Mutating an antibody Fv against an HPF/RaiA family protein

The target was an HPF/RaiA family ribosome-associated protein from Planctomycetota.

Target sequence: MRIQVFARNVTLAPSLAEFIERRLQFALGRFSSRVNEVMVRLDDLNGPRGGVDQQCRIDASVLPSAHKTAAGKGASIHAAVCQAADRIARAVRKDLTRRRTCRVRAGRRAGM

Starting Fv, numbered sequentially along each chain: VH: EVQLLESGPGLVKPSQTLSLTCTVSGGSVIIKGQSWSWIRQHPGKGLEWIGYISYRLYIYYNPSLKSRVAMSVDTSKNQFSLTLSSVTAADTAVYYCARLSYRTEAFDIWGQGTLVTVSS VL: DIQMTQSPSSLSASVGDRVTIACRASQSISGLLNWYQQKPGKAPKLLIYAADNLESGVPSRFSGSGSGTDFTLTISSVRPEDFATYFCQQGLEPPFTFGQGTKVDIK

Here is the predicted structure of the unmutated complex.
Amino acid sequence: MRIQVFARNVTLAPSLAEFIERRLQFALGRFSSRVNEVMVRLDDLNGPRGGVDQQCRIDASVLPSAHKTAAGKGASIHAAVCQAADRIARAVRKDLTRRRTCRVRAGRRAGM
Amino acid sequence: EVQLLESGPGLVKPSQTLSLTCTVSGGSVIIKGQSWSWIRQHPGKGLEWIGYISYRLYIYYNPSLKSRVAMSVDTSKNQFSLTLSSVTAADTAVYYCARLSYRTEAFDIWGQGTLVTVSS
Amino acid sequence: DIQMTQSPSSLSASVGDRVTIACRASQSISGLLNWYQQKPGKAPKLLIYAADNLESGVPSRFSGSGSGTDFTLTISSVRPEDFATYFCQQGLEPPFTFGQGTKVDIK
């Protein structure tokens, strides 16, 4: 599973990059045979104005050809990452469960 | 089982450099998903995180101390170390080494601690 | 920096009492809140990680709850060995920060 991180108006310090890697390995590691690439986009939408203005957007390439996207927001970039990671894990799981269900139903009809 | 043990002088004079070493046993100081920290506790007070060394050997310091602190790792001795320069009485504390695990995002293993007193 | 505030600073309880300790973060920490127990002369010991996960070997009378900024450690039925100081700690981002501690005295 390859992870790429892009940041706008957010300093991508090594500690933040390692945090993102850990969170994505926790969230998607069990799907590593099916998830090819993960793109993470970080943005500080409001800068010094405050509020819930940090954003993380995650795009996951799910083999053979699906793409899943999720976003998270928070007062800190770490919080935005956590929310996005939880959401992308849910999206990938739903996609893989849907495909498995369709394959099982097709197999039953073929066996009849 | 992983164990941590702090070592170094218990008494340091003001303006000198405090130097401590943590020995890791029962595991490697280089292990994916583990980071090694120094944390101190002032007498009768709370805990202050000093910094950590990541499993990729990146070093991160508490901004409050970064001008005076240095950390390093010696993989051949399975140790990591702390120096704190220009010490004052305010640096008197029990110093702990601790493991930060990515599984928990918590300090799940601590050394027993060593008291360092800064006094003339 | 994320400030962690505990309350109360100390309390006394009888054996069998339910004890509750509160911890508040100055901003959301996404449930990455840890609890430690420290007995006199000993290192802190991890009790609870990520708000509500009990560390291995910790008695089930300990539990954690909360999300966002407000978190609670509960001891359902206090025992004499629970006399200690308890610390919360945010694990979301460096610098990692701890609450000031809550001392629990057993009557």
């Amino acid at each position: 599973m390859r992870i790429q991180v892009f940041a706008r108006n957010v300093t991508l310090a090594p500690s933040l990059a390692e945090f993102i890697e850990r969170r994505l390995q926790f969230a998607l590691g069990r799907f590593s045979s099916r998830v090819n690439e993960v793109m993470v986009r970080l943005d500080d939408l409001n800068g010094p104005r405050g509020g819930v203005d940090q954003q993380c957007r995650i795009d996951a390439s799910v083999l053979p050809s699906a793409h899943k996207t999720a976003a998270g927001k928070g007062a800190s970039i770490h919080a935005a990452v956590c929310q996005a990671a939880d959401r992308i894990a849910r999206a990938v799981r739903k996609d893989l469960t849907r495909r498995r269900t369709c394959r099982v139903r097709a197999g039953r009809r073929a066996g009849m | 089982e992983v164990q941590l043990l702090e070592s170094g002088p218990g008494l340091v004079k003001p303006s000198q450099t405090l130097s401590l070493t943590c020995t890791v046993s029962g595991g490697s100081v280089i292990i994916k998903g583990q980071s090694w920290s120094w944390i101190r506790q002032h007498p009768g007070k709370g805990l202050e995180w000093i910094g950590y060394i990541s499993y990729r050997l990146y070093i991160y310091y508490n901004p409050s101390l970064k001008s005076r602190v240095a950390m390093s790792v010696d993989t051949s001795k399975n140790q990591f170390s702390l120096t704190l320069s220009s010490v004052t009485a305010a640096d008197t504390a029990v110093y702990y080494c601790a493991r930060l695990s990515y599984r928990t995002e918590a300090f799940d293993i601590w050394g027993q601690g060593t008291l360092v007193t800064v006094s003339s | 920096d994320i400030q962690m505030t505990q309350s109360p600073s100390s309390l006394s309880a009888s054996v069998g009492d339910r004890v509750t300790i509160a911890c508040r973060a100055s901003q959301s920490i996404s449930g990455l809140l840890n609890w430690y127990q420290q007995k006199p002369g000993k290192a802190p010991k991890l009790l609870i990680y990520a708000a509500d996960n009990l560390e291995s070997g910790v008695p089930s009378r300990f539990s954690g709850s909360g999300s966002g900024t407000d978190f609670t450690l509960t001891i359902s039925s206090v025992r004499p060995e629970d006399f200690a100081t308890y610390f919360c700690q945010q694990g979301l981002e460096p610098p990692f920060t701890f609450g000031q501690g809550t001392k629990v005295d057993i009557k």

All structures and all gains, losses and neutral effects described here were estimated by computation rather than measured.

The first variant combined heavy-chain p.Tyr55Asp/p.Tyr58Asn with light-chain p.Pro94Ser. In CDR-H2, Tyr55 had hydrogen-bonded to target Glu21 and Tyr58 had rested against target Pro14, while Pro94 in CDR-L3 had no stable contact. The set was predicted to be deleterious, so the starting design remained the incumbent. No reliable binding mode emerged. Placing an aspartate near a glutamate while removing aromatic surface may have contributed.

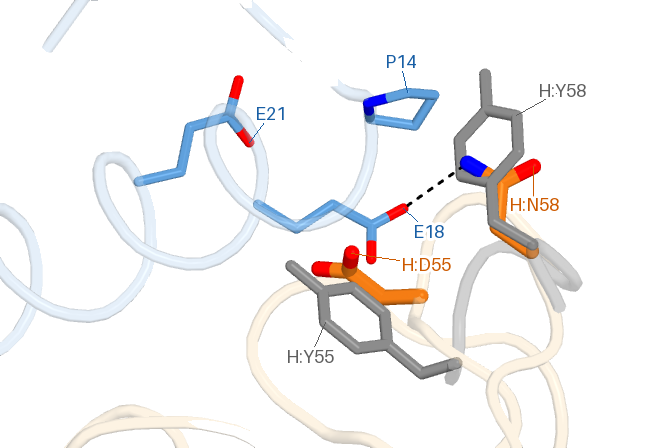
Heavy-chain p.Tyr55Asp/p.Tyr58Asn near target Pro14, Glu18 and Glu21, with old side chains gray, new ones orange and target residues blue. In every panel, a dashed line is a polar contact in that particular model; the text follows the consensus of the predictions, so the two can differ.

Heavy-chain p.Thr104Arg changed a CDR-H3 residue that had no lasting contact with the target. It was computed to be strongly favorable and became the incumbent. The arginine made no lasting contact either. Elsewhere, heavy-chain Tyr58 gained packing against target Glu18 and light-chain Glu93 a hydrogen bond to target Ser76, while heavy-chain Tyr55 lost its bond to Glu21 and Tyr60 its hold on target Ser15. These contacts did not explain so large a gain, though an effect on loop shape was possible.

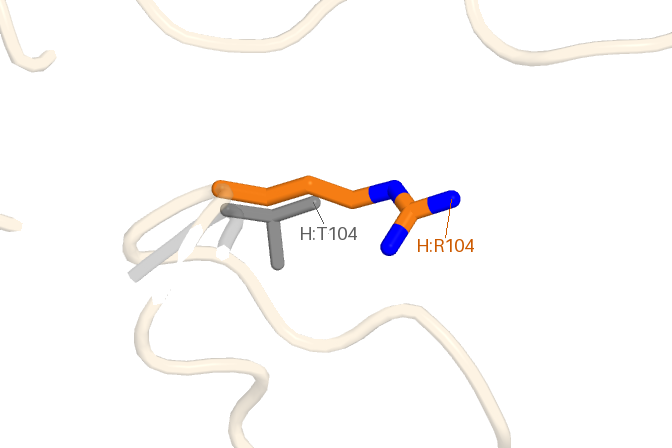
Heavy-chain p.Thr104Arg, with no target residue near enough to show.

Light-chain p.Glu93Arg reversed the charge of the CDR-L3 residue that bonded to target Ser76 and lay against His78. This mutation was predicted to be deleterious and was dropped. The Fv shifted, Arg93 only grazed target Phe19, Arg22 and His78, and light-chain Leu92 came away from target His78 and Ala79, although the heavy chain gained some contacts. A long cation probably suited this spot poorly with Arg22 so near.

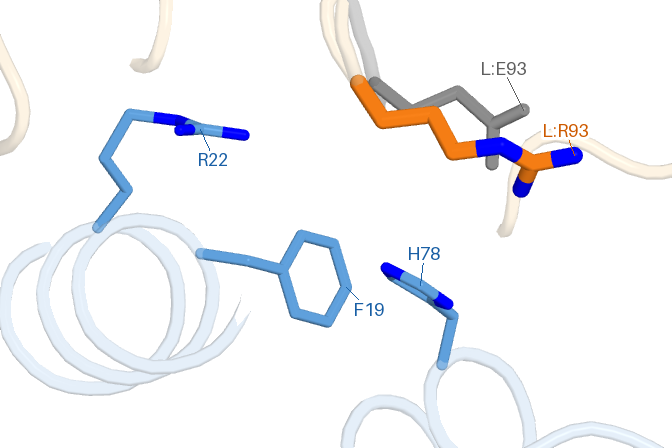
Light-chain p.Glu93Arg with target Phe19, Arg22 and His78, the old binder superimposed on the new pose.

Next came heavy-chain p.Gly33Trp/p.Tyr60Glu/p.Leu100Ile. Gly33 in CDR-H1 and Leu100 in CDR-H3 had no persistent contacts, and Tyr60 in CDR-H2 only brushed target Ser15. The combination was predicted to be beneficial and took over as incumbent. Trp33 lay against target Arg22, Gln25 and Phe26, Glu60 hydrogen-bonded to Ser15, and Ile100 stayed out of contact. The indole's added coverage of the helix and the new polar bond could both have helped, but neither was tested alone.

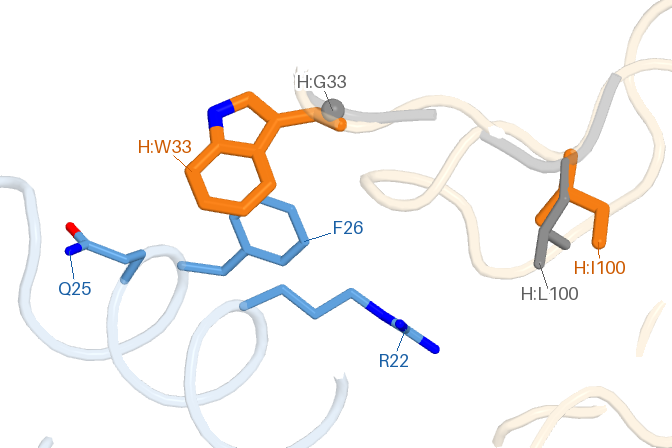
Heavy-chain p.Gly33Trp/p.Leu100Ile with target Arg22, Gln25 and Phe26.

Heavy-chain p.Ser54Asn/p.Tyr55Lys was paired with light-chain p.Ser30Thr. Ser54 had hydrogen-bonded to target Glu18, Tyr55 had leaned on that same glutamate, and Ser30 in CDR-L1 had touched target Cys82. The variant was computed to be strongly unfavorable and was discarded. It could not be placed on the target with confidence. Lysine near acidic residues looked reasonable on charge alone, but the lost ring or the extra bulk at either serine may have mattered more.

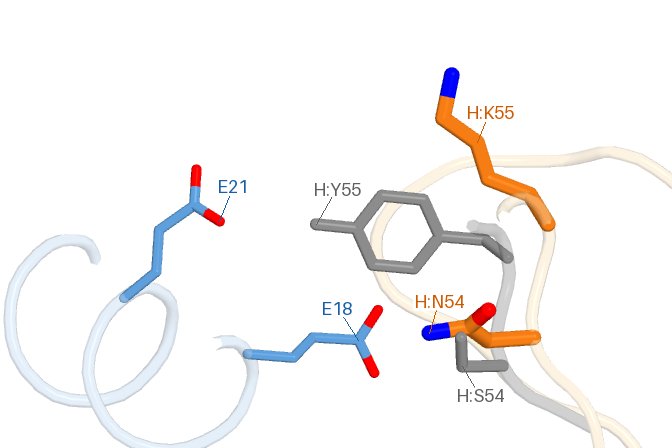
Heavy-chain p.Ser54Asn/p.Tyr55Lys with target Glu18 and Glu21, the variant superimposed on the earlier pose.

Another variant joined heavy-chain p.Trp36Arg to light-chain p.Leu92Tyr/p.Glu93Leu. Trp36 in CDR-H1 had no regular target contact, Leu92 sat against target His78 and Ala79, and Glu93 engaged Ser76 and His78. The result was predicted to be beneficial, making this the incumbent. In a shifted pose, Tyr92 covered target Phe19, His78 and Cys82, Leu93 met Phe19 and His78, and Arg36 stayed out of contact. Heavy-chain Trp33 moved from target Arg22 and Phe26 to Ile3 and Glu21, heavy-chain Tyr52 bonded to Arg22, and heavy-chain Glu60 lost its bond to Ser15. Better burial of the largely nonpolar patch around Phe19 was a plausible reason, though the credit belonged to the set.

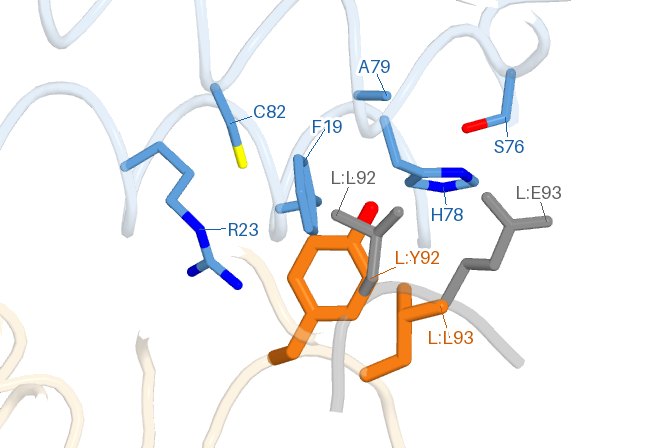
Light-chain p.Leu92Tyr/p.Glu93Leu with target Phe19, Arg23, Ser76, His78, Ala79 and Cys82.

Heavy-chain p.Tyr102Trp/p.Arg104Tyr was then tried with light-chain p.Tyr92His. Tyr102 in CDR-H3 hydrogen-bonded to target Glu18 and lay along Glu21, Arg22 and Gln25. Arg104 just reached target Phe26, and Tyr92 covered the Phe19 patch. These mutations were predicted to be highly deleterious and were not kept. No dependable pose was found. Tryptophan may have been too bulky for its site, or histidine too small and polar for the patch.

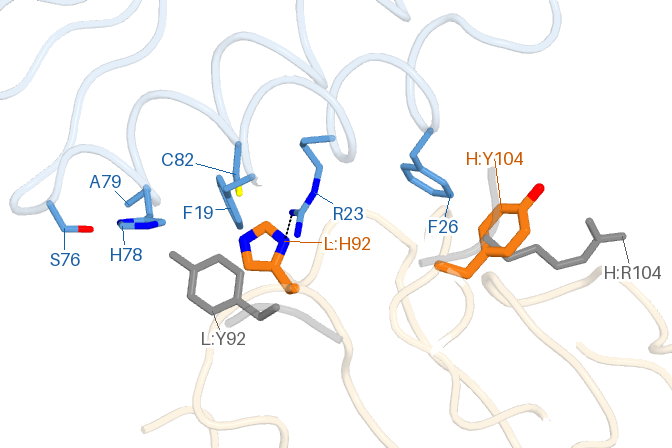
Light-chain p.Tyr92His and heavy-chain p.Arg104Tyr with target residues including Phe19, Phe26, His78 and Cys82.

Heavy-chain p.Glu60Ile/p.Tyr102Leu with light-chain p.Leu93Gly altered a marginal contact with target Ser15, the tyrosine spanning Glu18 to Gln25, and the leucine against Phe19 and His78. The variant was computed to be highly unfavorable, and the incumbent stood. The model could not settle on a binding mode, perhaps because both chains gave up packing surface at once.

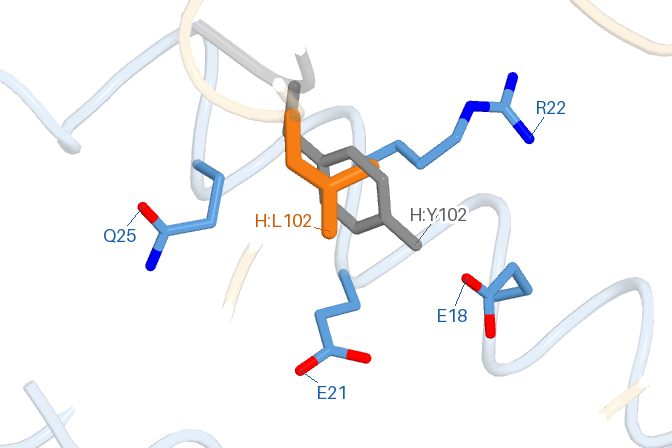
Heavy-chain p.Tyr102Leu with target Glu18, Glu21, Arg22 and Gln25.

Heavy-chain p.Arg103Lys replaced a CDR-H3 arginine that stretched across target Gln25, Gly29 and Arg30. It was predicted to be neutral, so the arginine stayed. Lysine touched only Gln25, which suggested that reaching the target's loop at Gly29 and Arg30 added little.

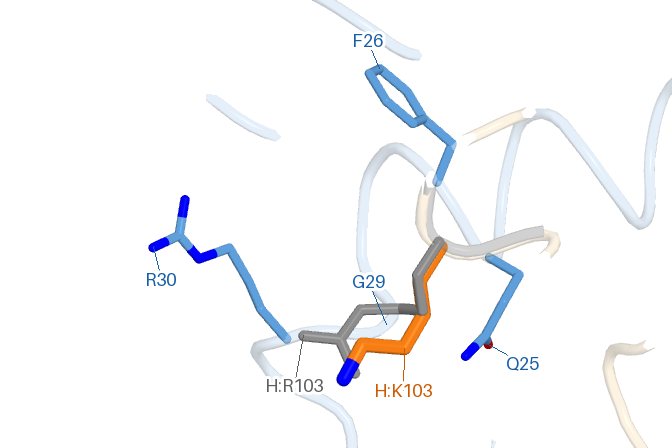
Heavy-chain p.Arg103Lys with target Gln25, Phe26, Gly29 and Arg30.

In heavy-chain p.Tyr55Phe/p.Tyr58Phe/p.Glu105Arg, Tyr55 had been bonded to target Glu21 again, and Tyr58 had covered Pro14, Ser15 and Glu18. Glu105 in CDR-H3 had formed salt bridges with target Arg22 and Arg23 and rested on Phe26. This set was predicted to be severely deleterious and was rejected. It gave no credible complex. Repulsion between the new arginine and the target's arginines was the likeliest cause, although the lost hydroxyls could also have counted.

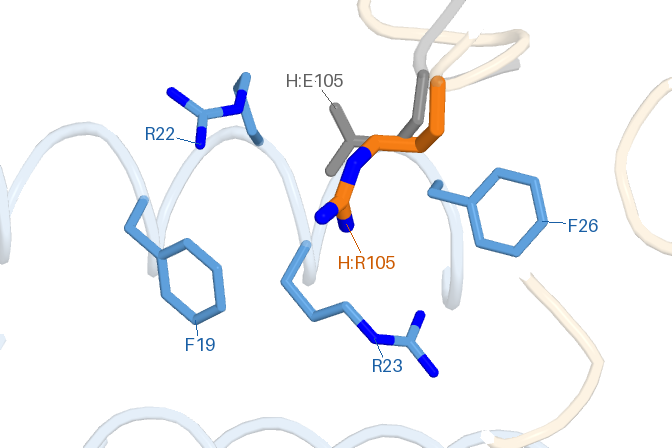
Heavy-chain p.Glu105Arg with target Phe19, Arg22, Arg23 and Phe26.

Heavy-chain p.Tyr102Phe came with light-chain p.Leu93Phe/p.Phe96Gly. Tyr102 had its bond to target Glu18 and its helix packing, Leu93 met Phe19 and His78, and Phe96 in CDR-L3 skimmed Arg22. The combination was computed to be unfavorable and was left behind. Phe102 kept target Arg22 and Gln25 but lost Glu18 and Glu21, Phe93 kept the leucine's partners, and Gly96 made no stable contact. Among other changes, heavy-chain Ser54 also lost its bond to Glu18. The ring at 102 apparently preserved some packing, while the missing hydroxyl may have loosened the grip on that glutamate.

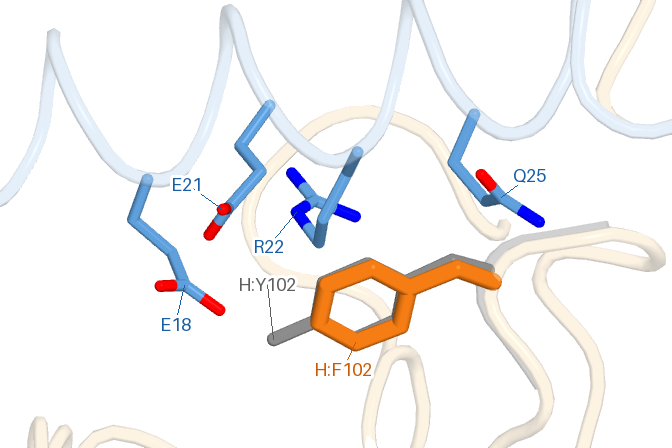
Heavy-chain p.Tyr102Phe with target Glu18, Glu21, Arg22 and Gln25.

Heavy-chain p.Tyr102Ser with light-chain p.Gly91Asp/p.Phe96Tyr changed the same tyrosine on the target helix, along with CDR-L3 residues that lightly touched target Arg23 and Arg22, respectively. A strongly deleterious effect was predicted, leaving the incumbent in place. The pose was unresolved. Serine retained a hydroxyl but presumably lacked the tyrosine's reach and surface, and the light-chain mutations may have added crowding.

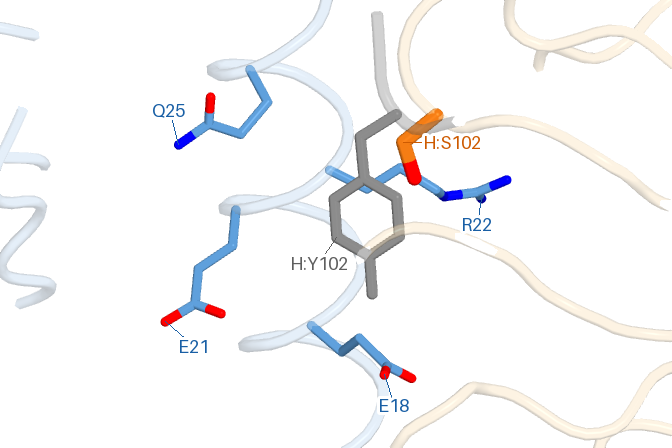
Heavy-chain p.Tyr102Ser with target Glu18, Glu21, Arg22 and Gln25.

The following variant carried heavy-chain p.Tyr102Arg/p.Arg104Leu and light-chain p.Tyr92Arg. It replaced the tyrosine along target Glu18 to Gln25, the arginine at the edge of Phe26, and the tyrosine over Phe19, His78 and Cys82. It was computed to be very unfavorable and was set aside. No trustworthy placement resulted. Arg102 might have paired with the target's glutamates but would also have neighbored its Arg22, and Arg92 probably matched the nonpolar patch badly.

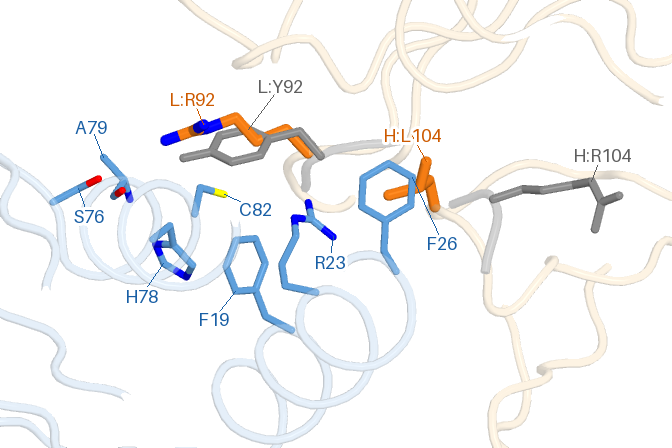
Light-chain p.Tyr92Arg and heavy-chain p.Arg104Leu with target residues including Phe19, Phe26, His78 and Cys82, the variant superimposed on the earlier pose.

Heavy-chain p.Glu60Arg was combined with light-chain p.Leu32Val/p.Leu93Gly. Glu60 scarcely reached target Ser15, Leu32 in CDR-L1 pressed against Arg23 and Phe26, and Leu93 against Phe19 and His78. The variant was predicted to be markedly deleterious and was not retained. Its orientation on the target was uncertain. Trimming both leucines likely removed useful hydrophobic contact, though a charge effect at 60 could not be excluded.

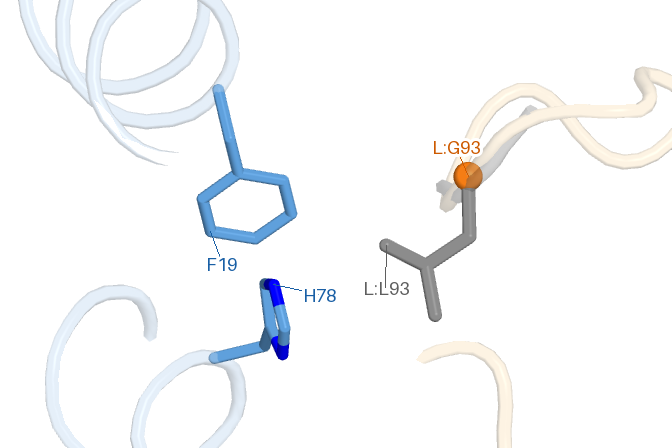
Light-chain p.Leu93Gly with target Phe19 and His78, the variant superimposed on the earlier pose.

Light-chain p.Tyr49Ala/p.Pro94Tyr/p.Phe96Leu altered a framework tyrosine lying against target Phe26 and the CDR-L3 proline and phenylalanine that grazed Arg22. These mutations were computed to be strongly unfavorable, so the incumbent held. Ala49 and Leu96 had no lasting contacts. Tyr94 met target Phe19 and hydrogen-bonded to Arg22, and light-chain Ser30 and Tyr92 bonded to target Asp86. However, heavy-chain Trp33 lost its packing on target Ile3 and Gln25, and heavy-chain Tyr55 its bond to Glu21. The new bonds apparently could not offset these losses and the missing ring over Phe26.

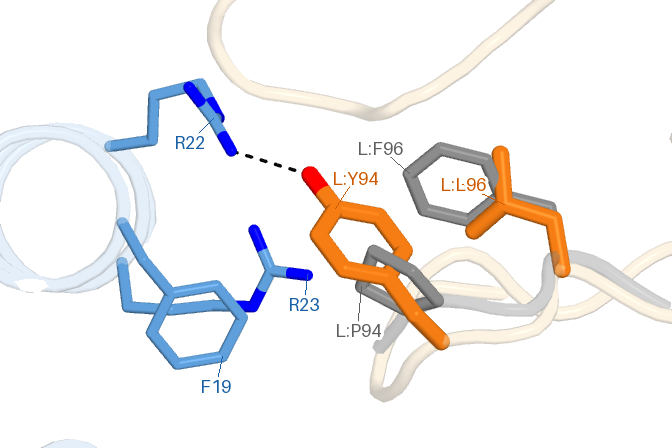
Light-chain p.Pro94Tyr/p.Phe96Leu with target Phe19, Arg22 and Arg23, the old binder superimposed on the new pose.

Heavy-chain p.Tyr102Leu was also tested alone, replacing the residue that bonded to target Glu18 and lined Glu21, Arg22 and Gln25. It was predicted to be strongly deleterious and was dropped. This mutation by itself left no well-defined complex, so it could have accounted for the earlier result with the variant containing it. Hydrophobicity alone seemed insufficient here, and the site probably needed a flat ring of the right size, preferably with a hydroxyl.

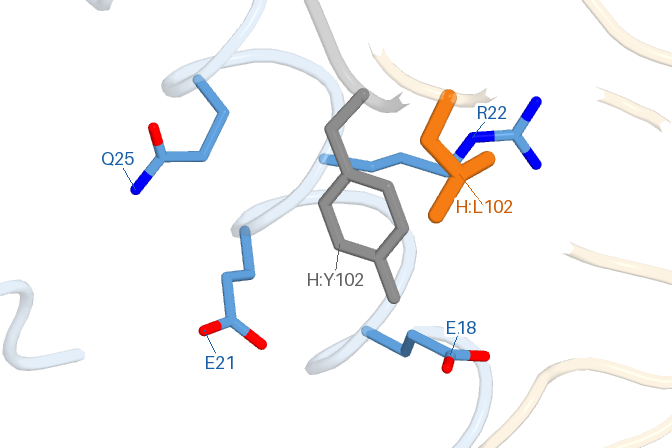
Heavy-chain p.Tyr102Leu alone, with target Glu18, Glu21, Arg22 and Gln25.

Heavy-chain p.Trp33Gly/p.Arg56Lys/p.Glu105Asp touched each heavy-chain CDR. Trp33 had contacted target Ile3, Glu21 and Gln25, Arg56 had salt bridges to Glu18 and Glu21, and Glu105 paired with Arg22 and Arg23 while resting on Phe26. The set was predicted to be neutral and did not displace the incumbent. Gly33 lost the tryptophan's contacts, but Lys56 still paired with Glu21 and Asp105 with both arginines. Heavy-chain Lys32 and Tyr102 gained hydrogen bonds to the backbone of target Met1 and Phe26, respectively. Conserving the charges probably preserved the main interactions, and the new bonds may have compensated for the indole.

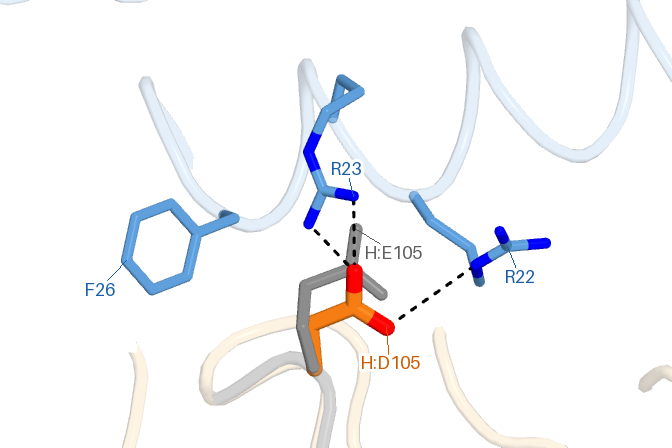
Heavy-chain p.Glu105Asp with target Arg22, Arg23 and Phe26.

The best design overall carried heavy-chain p.Gly33Trp/p.Trp36Arg/p.Tyr60Glu/p.Leu100Ile/p.Thr104Arg and light-chain p.Leu92Tyr/p.Glu93Leu. It was computed to be far more favorable than the start, with a confidently modelled interface.

Final sequence: VH: EVQLLESGPGLVKPSQTLSLTCTVSGGSVIIKWQSRSWIRQHPGKGLEWIGYISYRLYIEYNPSLKSRVAMSVDTSKNQFSLTLSSVTAADTAVYYCARISYRREAFDIWGQGTLVTVSS VL: DIQMTQSPSSLSASVGDRVTIACRASQSISGLLNWYQQKPGKAPKLLIYAADNLESGVPSRFSGSGSGTDFTLTISSVRPEDFATYFCQQGYLPPFTFGQGTKVDIK

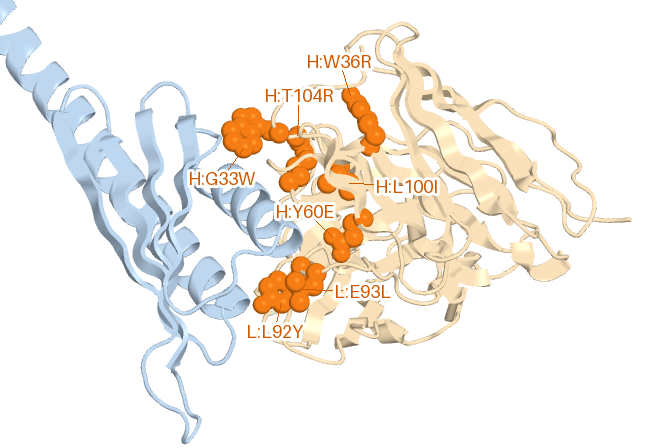
The final complex, with the target pale blue, the binder pale orange and side chains that differed from the start as orange spheres.

The predictions favored a binder that followed the changing chemistry of the target helix from Pro14 to Phe26. Target Glu18 and Glu21 were best served by hydrogen-bond donors and a positive charge, supplied by heavy-chain Ser54, Tyr55 and Arg56, with Tyr58 covering the start of the helix. Target Arg22 and Arg23 called for an acid at heavy-chain 105, either glutamate or apparently aspartate. Heavy-chain Tyr102, lying across both regions, was the clearest requirement, since every variant that replaced it fared worse. Arginine at heavy-chain 104 was also favored, for reasons the contacts left unexplained.

On the light chain, the predictions favored aromatic and aliphatic side chains: Tyr92 and Leu93 over target Phe19 and His78, and Leu32 and Tyr49 against Phe26. Heavy-chain 33, 56 and 103 appeared more tolerant. The changes to avoid were arginine at light-chain 93, leucine at heavy-chain 102 and, on the weaker evidence of combined mutations, reversing the charge at heavy-chain 105 or shrinking the side chains that covered the target's Phe19 and Phe26.